Q: The target is an AMP-binding enzyme C-terminal domain-containing protein from Actinomycetota.

Target sequence: MVQDRGLCSLDEEGRVTYHGRIKDMLKVGGENVAAVEIEGFLSHHPAIQLAQVVSAPDNKYVEVPAAFIQLKEGMSSTENEIIEFCKGQLSSFKIPRYVRFVTEWPMSATKIQKIRLREQIAAEIRG

Starting antibody Fv, numbered sequentially along each chain: VH: QVHLQQSGAELMKPGASVKISCKATGYTLTIGLMEWVKQRPGHGLEWLGEIIPDLGITHYNEKFKGKATFTTDTSSNTAYMQLSSLTSEDSAVYYCSRPDFRKKEYYWGQGTSVTVSS VL: DIVMTQATPSIPVTPGESVSISCRSNKSLLDYLGDNDLYWFLQRPGQSPRLLIFRASKRGSGVPDRFSGSGSGTAFTLRISRVEAADVGIYFCLQEVSRPHTFGAGTKLELK

Modelled complex:
Amino acid sequence: MVQDRGLCSLDEEGRVTYHGRIKDMLKVGGENVAAVEIEGFLSHHPAIQLAQVVSAPDNKYVEVPAAFIQLKEGMSSTENEIIEFCKGQLSSFKIPRYVRFVTEWPMSATKIQKIRLREQIAAEIRG
Amino acid sequence: QVHLQQSGAELMKPGASVKISCKATGYTLTIGLMEWVKQRPGHGLEWLGEIIPDLGITHYNEKFKGKATFTTDTSSNTAYMQLSSLTSEDSAVYYCSRPDFRKKEYYWGQGTSVTVSS
Amino acid sequence: DIVMTQATPSIPVTPGESVSISCRSNKSLLDYLGDNDLYWFLQRPGQSPRLLIFRASKRGSGVPDRFSGSGSGTAFTLRISRVEAADVGIYFCLQEVSRPHTFGAGTKLELK
């Protein structure tokens, strides 16, 4: 069964396990996009250890994707580099509008709290 | 070199099903998406939908939902499209395709002709 | 669905001439990253489509610089300078800003 994909967790050694749900959906300009679709694509980037995609508010599209990225140890990247990695490989409405780099994830027990990431990007956009 | 090799032409009877293959070489199918496109003589090109092989996620053009089914076999690096309940409206050339704009490319298979006899 | 209109079904040309092919959409093709998700293809007789222009103005790999794309939003133009016999075929525009992706009906380029 493939009902639950893309949920992420951390163990007590800080190792990340991807368990997300296929039902984590964004509505980008009326287009349904599963967050796991973008997260799965980003996992192929050589510098990315883990990506978590949430919705961010947008005046025109209502929602746009925002990617929060943990880089592999010793690697670097930029928002524009990650966005360019997506261009030509993903449909335009799946490409993250915003990319943010994290060194620590907001956690509840072993689960990454996407609501906290969503709140963070929404707050950044407002002000 | 990326190459998309499709299976050969099919002559089918109404009501049957057909499965078209698209074998990728020069890249690993699990990376990125594969699209399917229909071309009828005199009717131009129609996007049937896409599959993201790594996740098994599909997006169908609503017009073809229930008609076309996309699958992949990652061990053979091959994408498939099955057409069900064939009618004369399904007679067309079908393409698999994949953009890669970082390489300034948009790859297309050679096309598979399906003819449904009346 | 976004409707793509190529108003001219056929354009007769003489080798060496320049020609422009139009494509219009009923909705803006500008995405939230500032790119126009408009693509041009050539389909020569008996062949699959070949990419000419992506993101409205960028040439595909191996495409001669006599092909150029322009336009933004809802109106786009493919220009072919110094047309050659090998340019005969059908030219399609495609939008990928929203699902379903949709093609124009095509503009056939024919030698006089």

A: All structures and effects on binding here are computed predictions, not measurements.

Q: The first trial changes VH aspartate 54 to lysine, VH proline 99 to glycine and VL aspartate 37 to glutamate. Predicted gain, loss, or wash?

A: Loss. These sit in CDR-H2, CDR-H3 and CDR-L1, but neither design docks reliably, so contacts cannot explain it. The start remains the template, the best design so far.

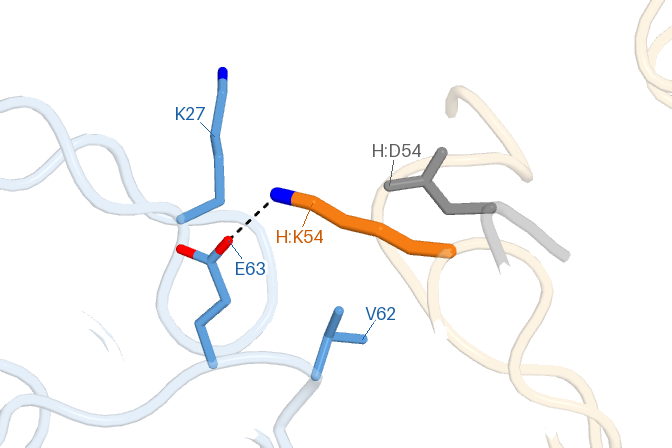
VH aspartate 54 to lysine near target Lys27, Val62 and Glu63, with the old binder overlaid on the new pose (old side chain gray, new orange, target blue). The close-ups each come from a single predicted structure, whose polar contacts are dashed; the text goes by what most predictions agree on, which may be fewer bonds.

Q: Is changing VH aspartate 100 to glycine and VL aspartate 37 to isoleucine likely to harm binding?

A: Yes, it is predicted to be harmful. CDR-H3 and CDR-L1 each lose a negative charge, but the binder's placement stays too uncertain to say why that matters.

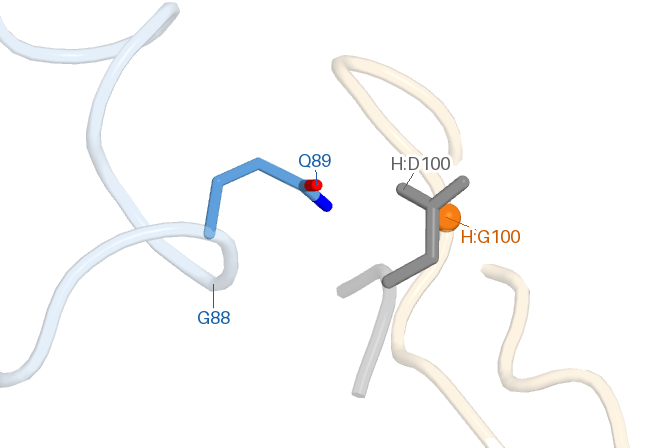
VH aspartate 100 to glycine, with target Gly88 and Gln89.

Q: Is modelled binding worse or better with VH leucine 33 to serine and VH proline 99 to glycine?

A: Neither; about unchanged. A more polar CDR-H1 and a presumably looser CDR-H3 still give no dependable pose, and the template stays.

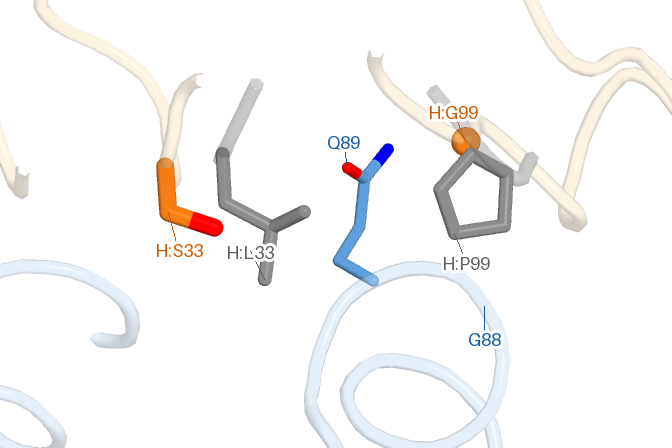
VH proline 99 to glycine and leucine 33 to serine, with target Gly88 and Gln89.

Q: Tell me whether VH isoleucine 57 to valine, VL tyrosine 32 to alanine and VL aspartate 35 to glutamate leave predicted binding better or worse.

A: Worse. With no settled complex, I cannot trace the loss to the CDR-H2 replacement or to either one in CDR-L1.

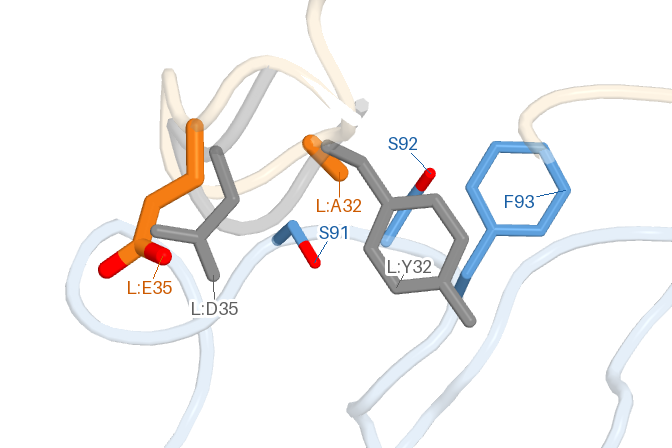
VL tyrosine 32 to alanine and aspartate 35 to glutamate near target Ser91, Ser92 and Phe93, with the old binder overlaid on the new pose.

Q: Evaluate the effect on affinity of VH aspartate 54 to serine, VL aspartate 37 to alanine and VL histidine 101 to tyrosine.

A: Predicted affinity increases, and all three enter the template. A credible pose appears, in which VL Tyr101 of CDR-L3 hydrogen-bonds to target Ser91 and lies against target Phe93. VL Ala37 grazes target Ser92, and VH Ser54 makes no consistent contact. Tyrosine's ring and hydroxyl seem suited to this patch, though removing two negative charges may also help.

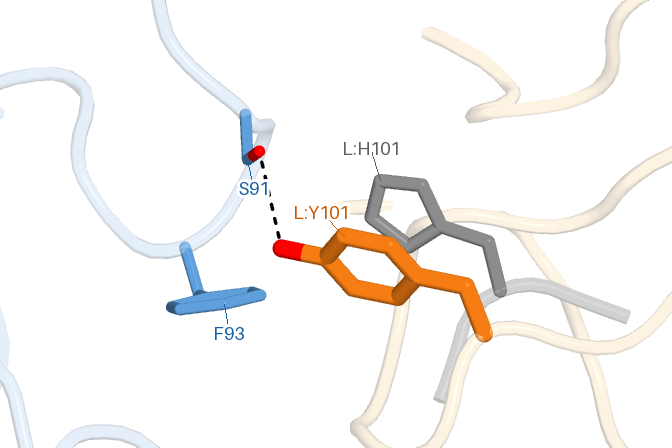
VL histidine 101 to tyrosine, with target Ser91 and Phe93.

Q: I only have budget for variants that improve binding. Does VH isoleucine 52 to valine qualify?

A: It qualifies; computed binding goes up, and the replacement is kept. Both side chains rest on target Glu37 from CDR-H2, so contacts alone don't explain the gain. Valine, one carbon smaller, may fit more comfortably.

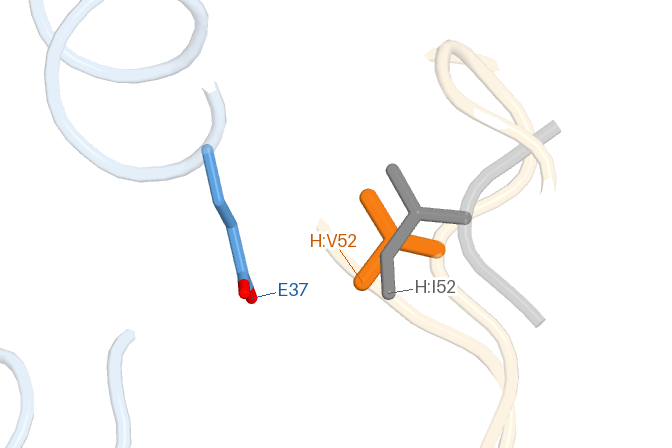
VH isoleucine 52 to valine, with target Glu37.

Q: Quick check on VH isoleucine 31 to phenylalanine: predicted gain, loss, or wash?

A: Wash, so isoleucine stays. In CDR-H1, VH Ile31 contacts target His44, and the larger ring also reaches target Phe41 and Gln89. VH Arg102 picks up target Gly88 too. More contact need not mean a better design.

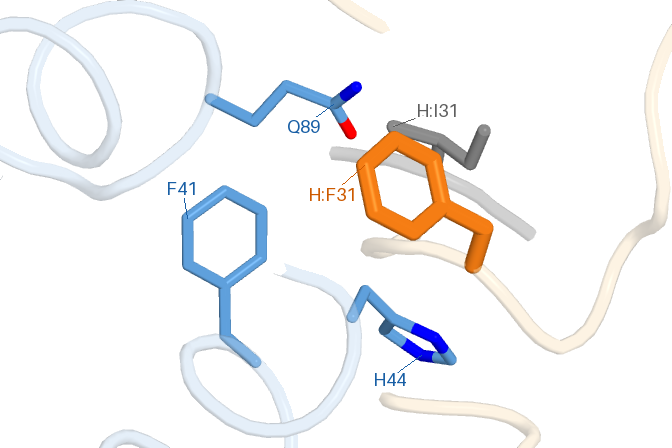
VH isoleucine 31 to phenylalanine, with target Phe41, His44 and Gln89.

Q: Are VH valine 52 to leucine, VL lysine 58 to asparagine and VL arginine 99 to glutamate likely to be harmful together?

A: Yes, the predicted loss is large. In CDR-L3, VL Arg99 forms a salt bridge with target Glu31 and a hydrogen bond to the backbone of target Asn32. Glutamate gives up both and pairs with target Lys94 instead. VH Leu52 only brushes target Glu37 and Phe41, while VL position 58, in CDR-L2, has no lasting contact either way.

Elsewhere, VH Leu33 and Ser54 gain packing, but VH Ile31 leaves target His44, and hydrogen bonds from VH Phe101 and VL Arg55 to the target backbone disappear. This suggests a shifted interface, with no single replacement clearly to blame.

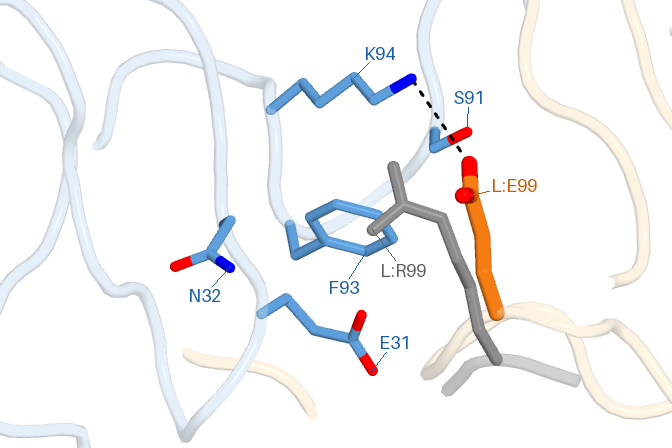
VL arginine 99 to glutamate, with target Glu31, Asn32, Phe93 and Lys94.

Q: Is modelled binding worse or better with VH leucine 33 to phenylalanine and VH arginine 102 to serine?

A: Better, and both carry forward. VH Leu33 skims target Gln89 and Lys94, whereas phenylalanine skims target Gln89, Leu90 and Ser91. In CDR-H3, serine exchanges arginine's packing against target Phe85 for a faint touch on target Gly88. Such light contacts offer no clear explanation.

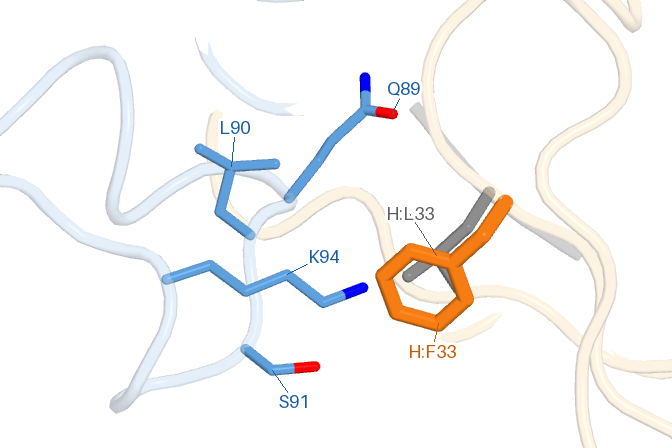
VH leucine 33 to phenylalanine, with target Gln89, Leu90, Ser91 and Lys94.

Q: Tell me whether VH isoleucine 31 to phenylalanine plus VH serine 102 to arginine is expected to bind better or worse than the template.

A: Worse. VH Phe31 contacts only target His44, as isoleucine does. VH Arg102 regains target Phe85, while VL Leu33 loses target Ile83. Since VH Phe31 alone is neutral in an earlier trial, arginine is the likelier cause, although the template differs.

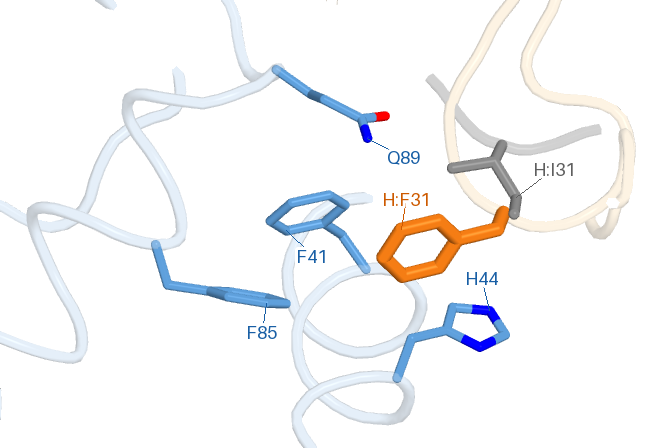
VH isoleucine 31 to phenylalanine, with target Phe41, His44, Phe85 and Gln89.

Q: Evaluate three VH replacements together: leucine 29 to phenylalanine, phenylalanine 33 to alanine and leucine 55 to valine.

A: Predicted affinity increases, making this the template. Neither VH Phe29 nor VH Ala33, both in CDR-H1, holds a target contact. In CDR-H2, VH Val55 keeps leucine's contact with target Val36 but releases target Glu37.

Meanwhile VH Ile31 gains target Phe41, and VL Asp31 hydrogen-bonds to target Ser92, though VH Glu50 approaches the like-charged target Glu37. The loops may be seating better, but the credit belongs to the group.

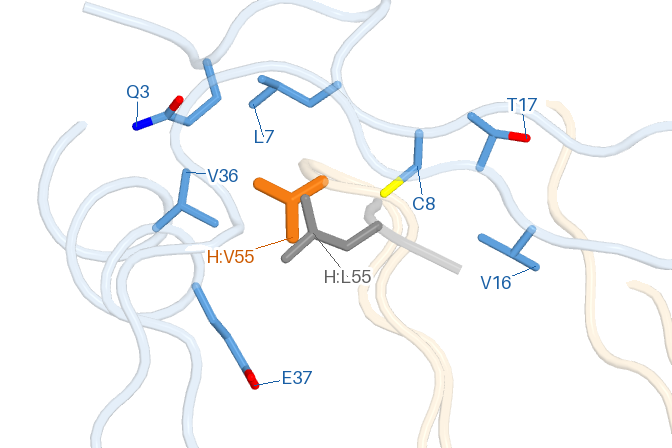
VH leucine 55 to valine, with target residues including Val36 and Glu37.

Q: Do VH valine 52 to phenylalanine, VL arginine 99 to serine and VL tyrosine 101 to phenylalanine qualify for my improvements-only budget?

A: They don't; computed binding is flat. VH Phe52 adds target Leu90 and Lys94, and VH Ile57 and His59 join it against target Glu37. VL Ser99 hydrogen-bonds to target Glu31 but lacks arginine's salt bridge and packing. VL Phe101 retains target Phe93 but has no hydroxyl for target Ser91. Gains in VH may offset losses in VL.

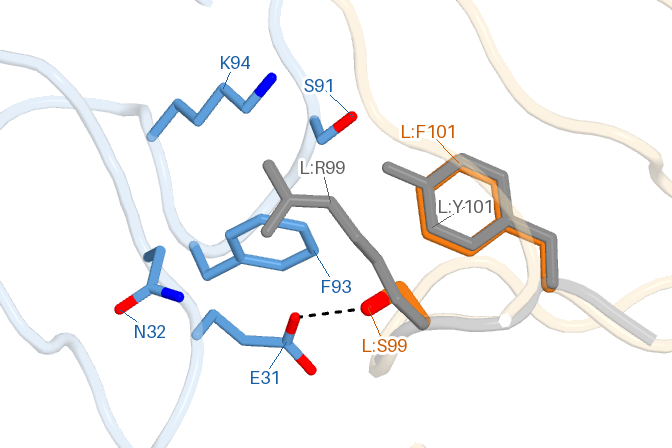
VL arginine 99 to serine and tyrosine 101 to phenylalanine, with target Glu31, Ser91 and Phe93.

Q: Quick check on VH glycine 56 to glutamine: predicted gain, loss, or wash?

A: Wash. Neither residue steadily engages the target from this CDR-H2 position, which probably explains the indifference. Glycine stays.

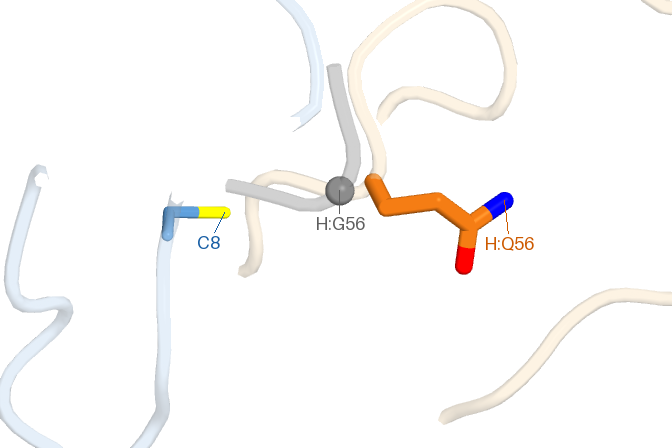
VH glycine 56 to glutamine, with target Cys8.

Q: Is combining VH valine 55 to phenylalanine, VL leucine 33 to proline and VL valine 97 to alanine likely to harm binding?

A: Yes, predicted binding is far worse, and the pose becomes unreliable. In the template, VL Leu33 of CDR-L1 nestles among target Ile83, Lys87, Ile95 and Arg97. VH Val55 meets target Val36, and VL Val97 of CDR-L3 grazes target Phe93. Proline could remove packing and distort its loop, while phenylalanine could crowd its site; this trial cannot separate the effects.

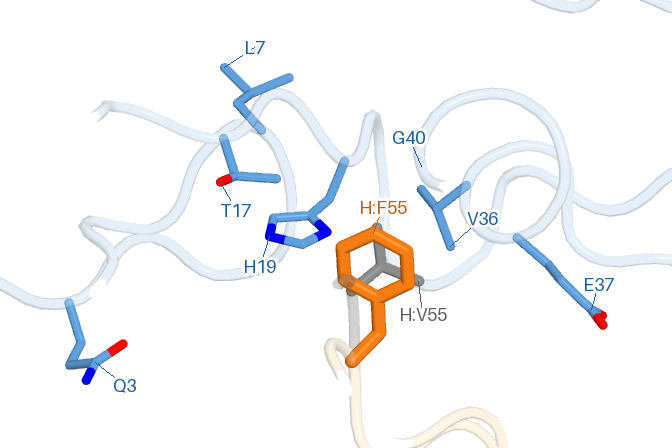
VH valine 55 to phenylalanine, with target residues including Val36, Glu37 and Gly40.

Q: Is modelled binding worse or better with VH alanine 33 to threonine?

A: Neither, so alanine stays. Threonine just reaches target Lys94, where alanine has no stable contact. VH Ile57 gains packing against target Glu37, and VH Glu50 no longer sits close to that like charge, apparently without net benefit.

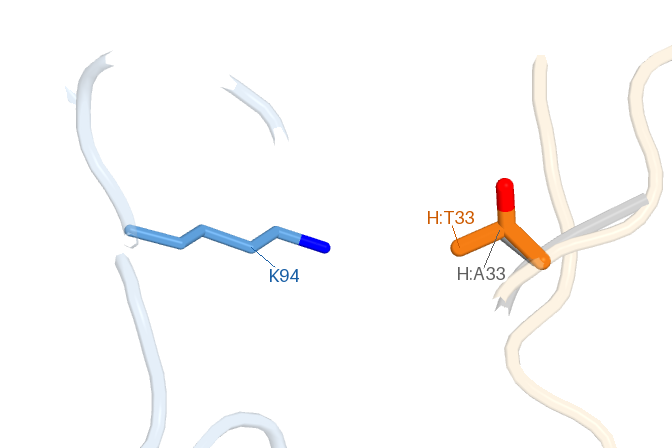
VH alanine 33 to threonine, with target Lys94.

Q: Tell me whether VH isoleucine 31 to leucine, VL arginine 99 to tyrosine and VL tyrosine 101 to serine leave binding better or worse.

A: Neither; predicted binding looks about equal, and the template stands. VL Tyr99 loses the salt bridge but still lies against target Glu31 and Phe93, and it hydrogen-bonds to target Lys94, which arginine may repel. VL Ser101 loses tyrosine's contacts, and VL Asp31 loses its hydrogen bond to target Ser92. Perhaps in compensation, VH Leu31 adds target Gln89, VH Thr30 hydrogen-bonds to target His44, and VH His59 meets target Glu37.

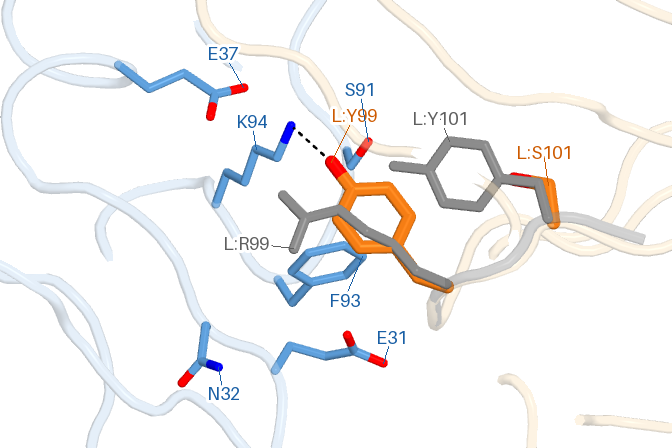
VL arginine 99 to tyrosine and tyrosine 101 to serine, with target Glu31, Ser91, Phe93 and Lys94.

Q: Evaluate three VL replacements together: aspartate 31 to valine, tyrosine 32 to arginine and alanine 37 to serine.

A: Predicted affinity decreases sharply, and no trustworthy pose remains. In the template's CDR-L1, VL Tyr32 sits among target Tyr61, Val64, Phe93, Ile95 and Arg97, hydrogen-bonding to the target backbone at Ser92 and Ile95. Arginine would bring positive charge into a largely hydrophobic site beside target Arg97, a plausible cause. However, valine also cannot make VL Asp31's hydrogen bond to target Ser92. VL Ala37 only brushes that serine.

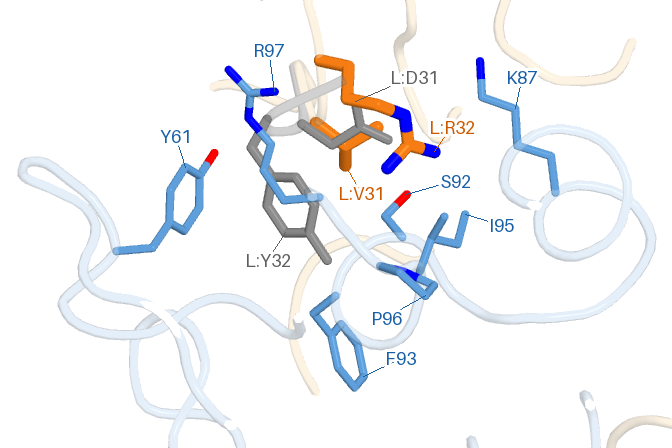
VL tyrosine 32 to arginine and aspartate 31 to valine, overlaid on the template's pose near target Tyr61, Ser92, Phe93, Ile95 and Arg97.

Q: Which design is best overall?

A: The one carrying VH Phe29, Ala33, Val52, Ser54 and Val55 with VL Ala37 and Tyr101. It is predicted to bind far better than the start, with a confidently modelled interface.

Its sequence: VH: QVHLQQSGAELMKPGASVKISCKATGYTFTIGAMEWVKQRPGHGLEWLGEIVPSVGITHYNEKFKGKATFTTDTSSNTAYMQLSSLTSEDSAVYYCSRPDFSKKEYYWGQGTSVTVSS VL: DIVMTQATPSIPVTPGESVSISCRSNKSLLDYLGDNALYWFLQRPGQSPRLLIFRASKRGSGVPDRFSGSGSGTAFTLRISRVEAADVGIYFCLQEVSRPYTFGAGTKLELK

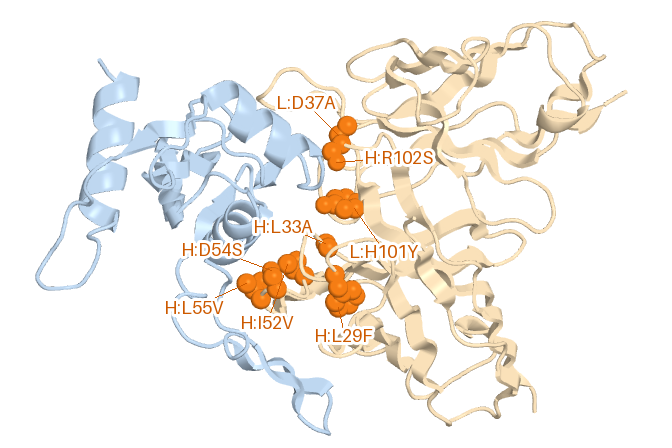
The final complex, with the target pale blue, the binder pale orange and side chains that differ from the start as orange spheres.

Q: What does this target want from a binder?

A: The predictions favor a CDR-L1 that covers the surface around target Phe93 and Ile95, using a hydrogen-bonding aromatic at VL Tyr32 and an aliphatic side chain at VL Leu33. Acidic VL Asp31 and Asp35 flank them, engaging target Ser92 and Lys87. In CDR-L3, VL Arg99 pairs with target Glu31 and VL Tyr101 with target Ser91 and Phe93, though some combinations replace both without loss.

VL Arg55 and VH Phe101 hold the target backbone at Lys87 and Gly88, while VH Glu50 and Arg98 engage target Lys94 and Gln89. Modest hydrophobic residues suffice along the target's helical face: VH Ile31 against Phe41 and His44, VH Val52 against Glu37, and VH Val55 against Val36. Extra bulk there brings no predicted gain.

The predictions disfavor combinations that put arginine at VL 32, proline at VL 33, glutamate at VL 99 or arginine back at VH 102, although none of those replacements is tested alone.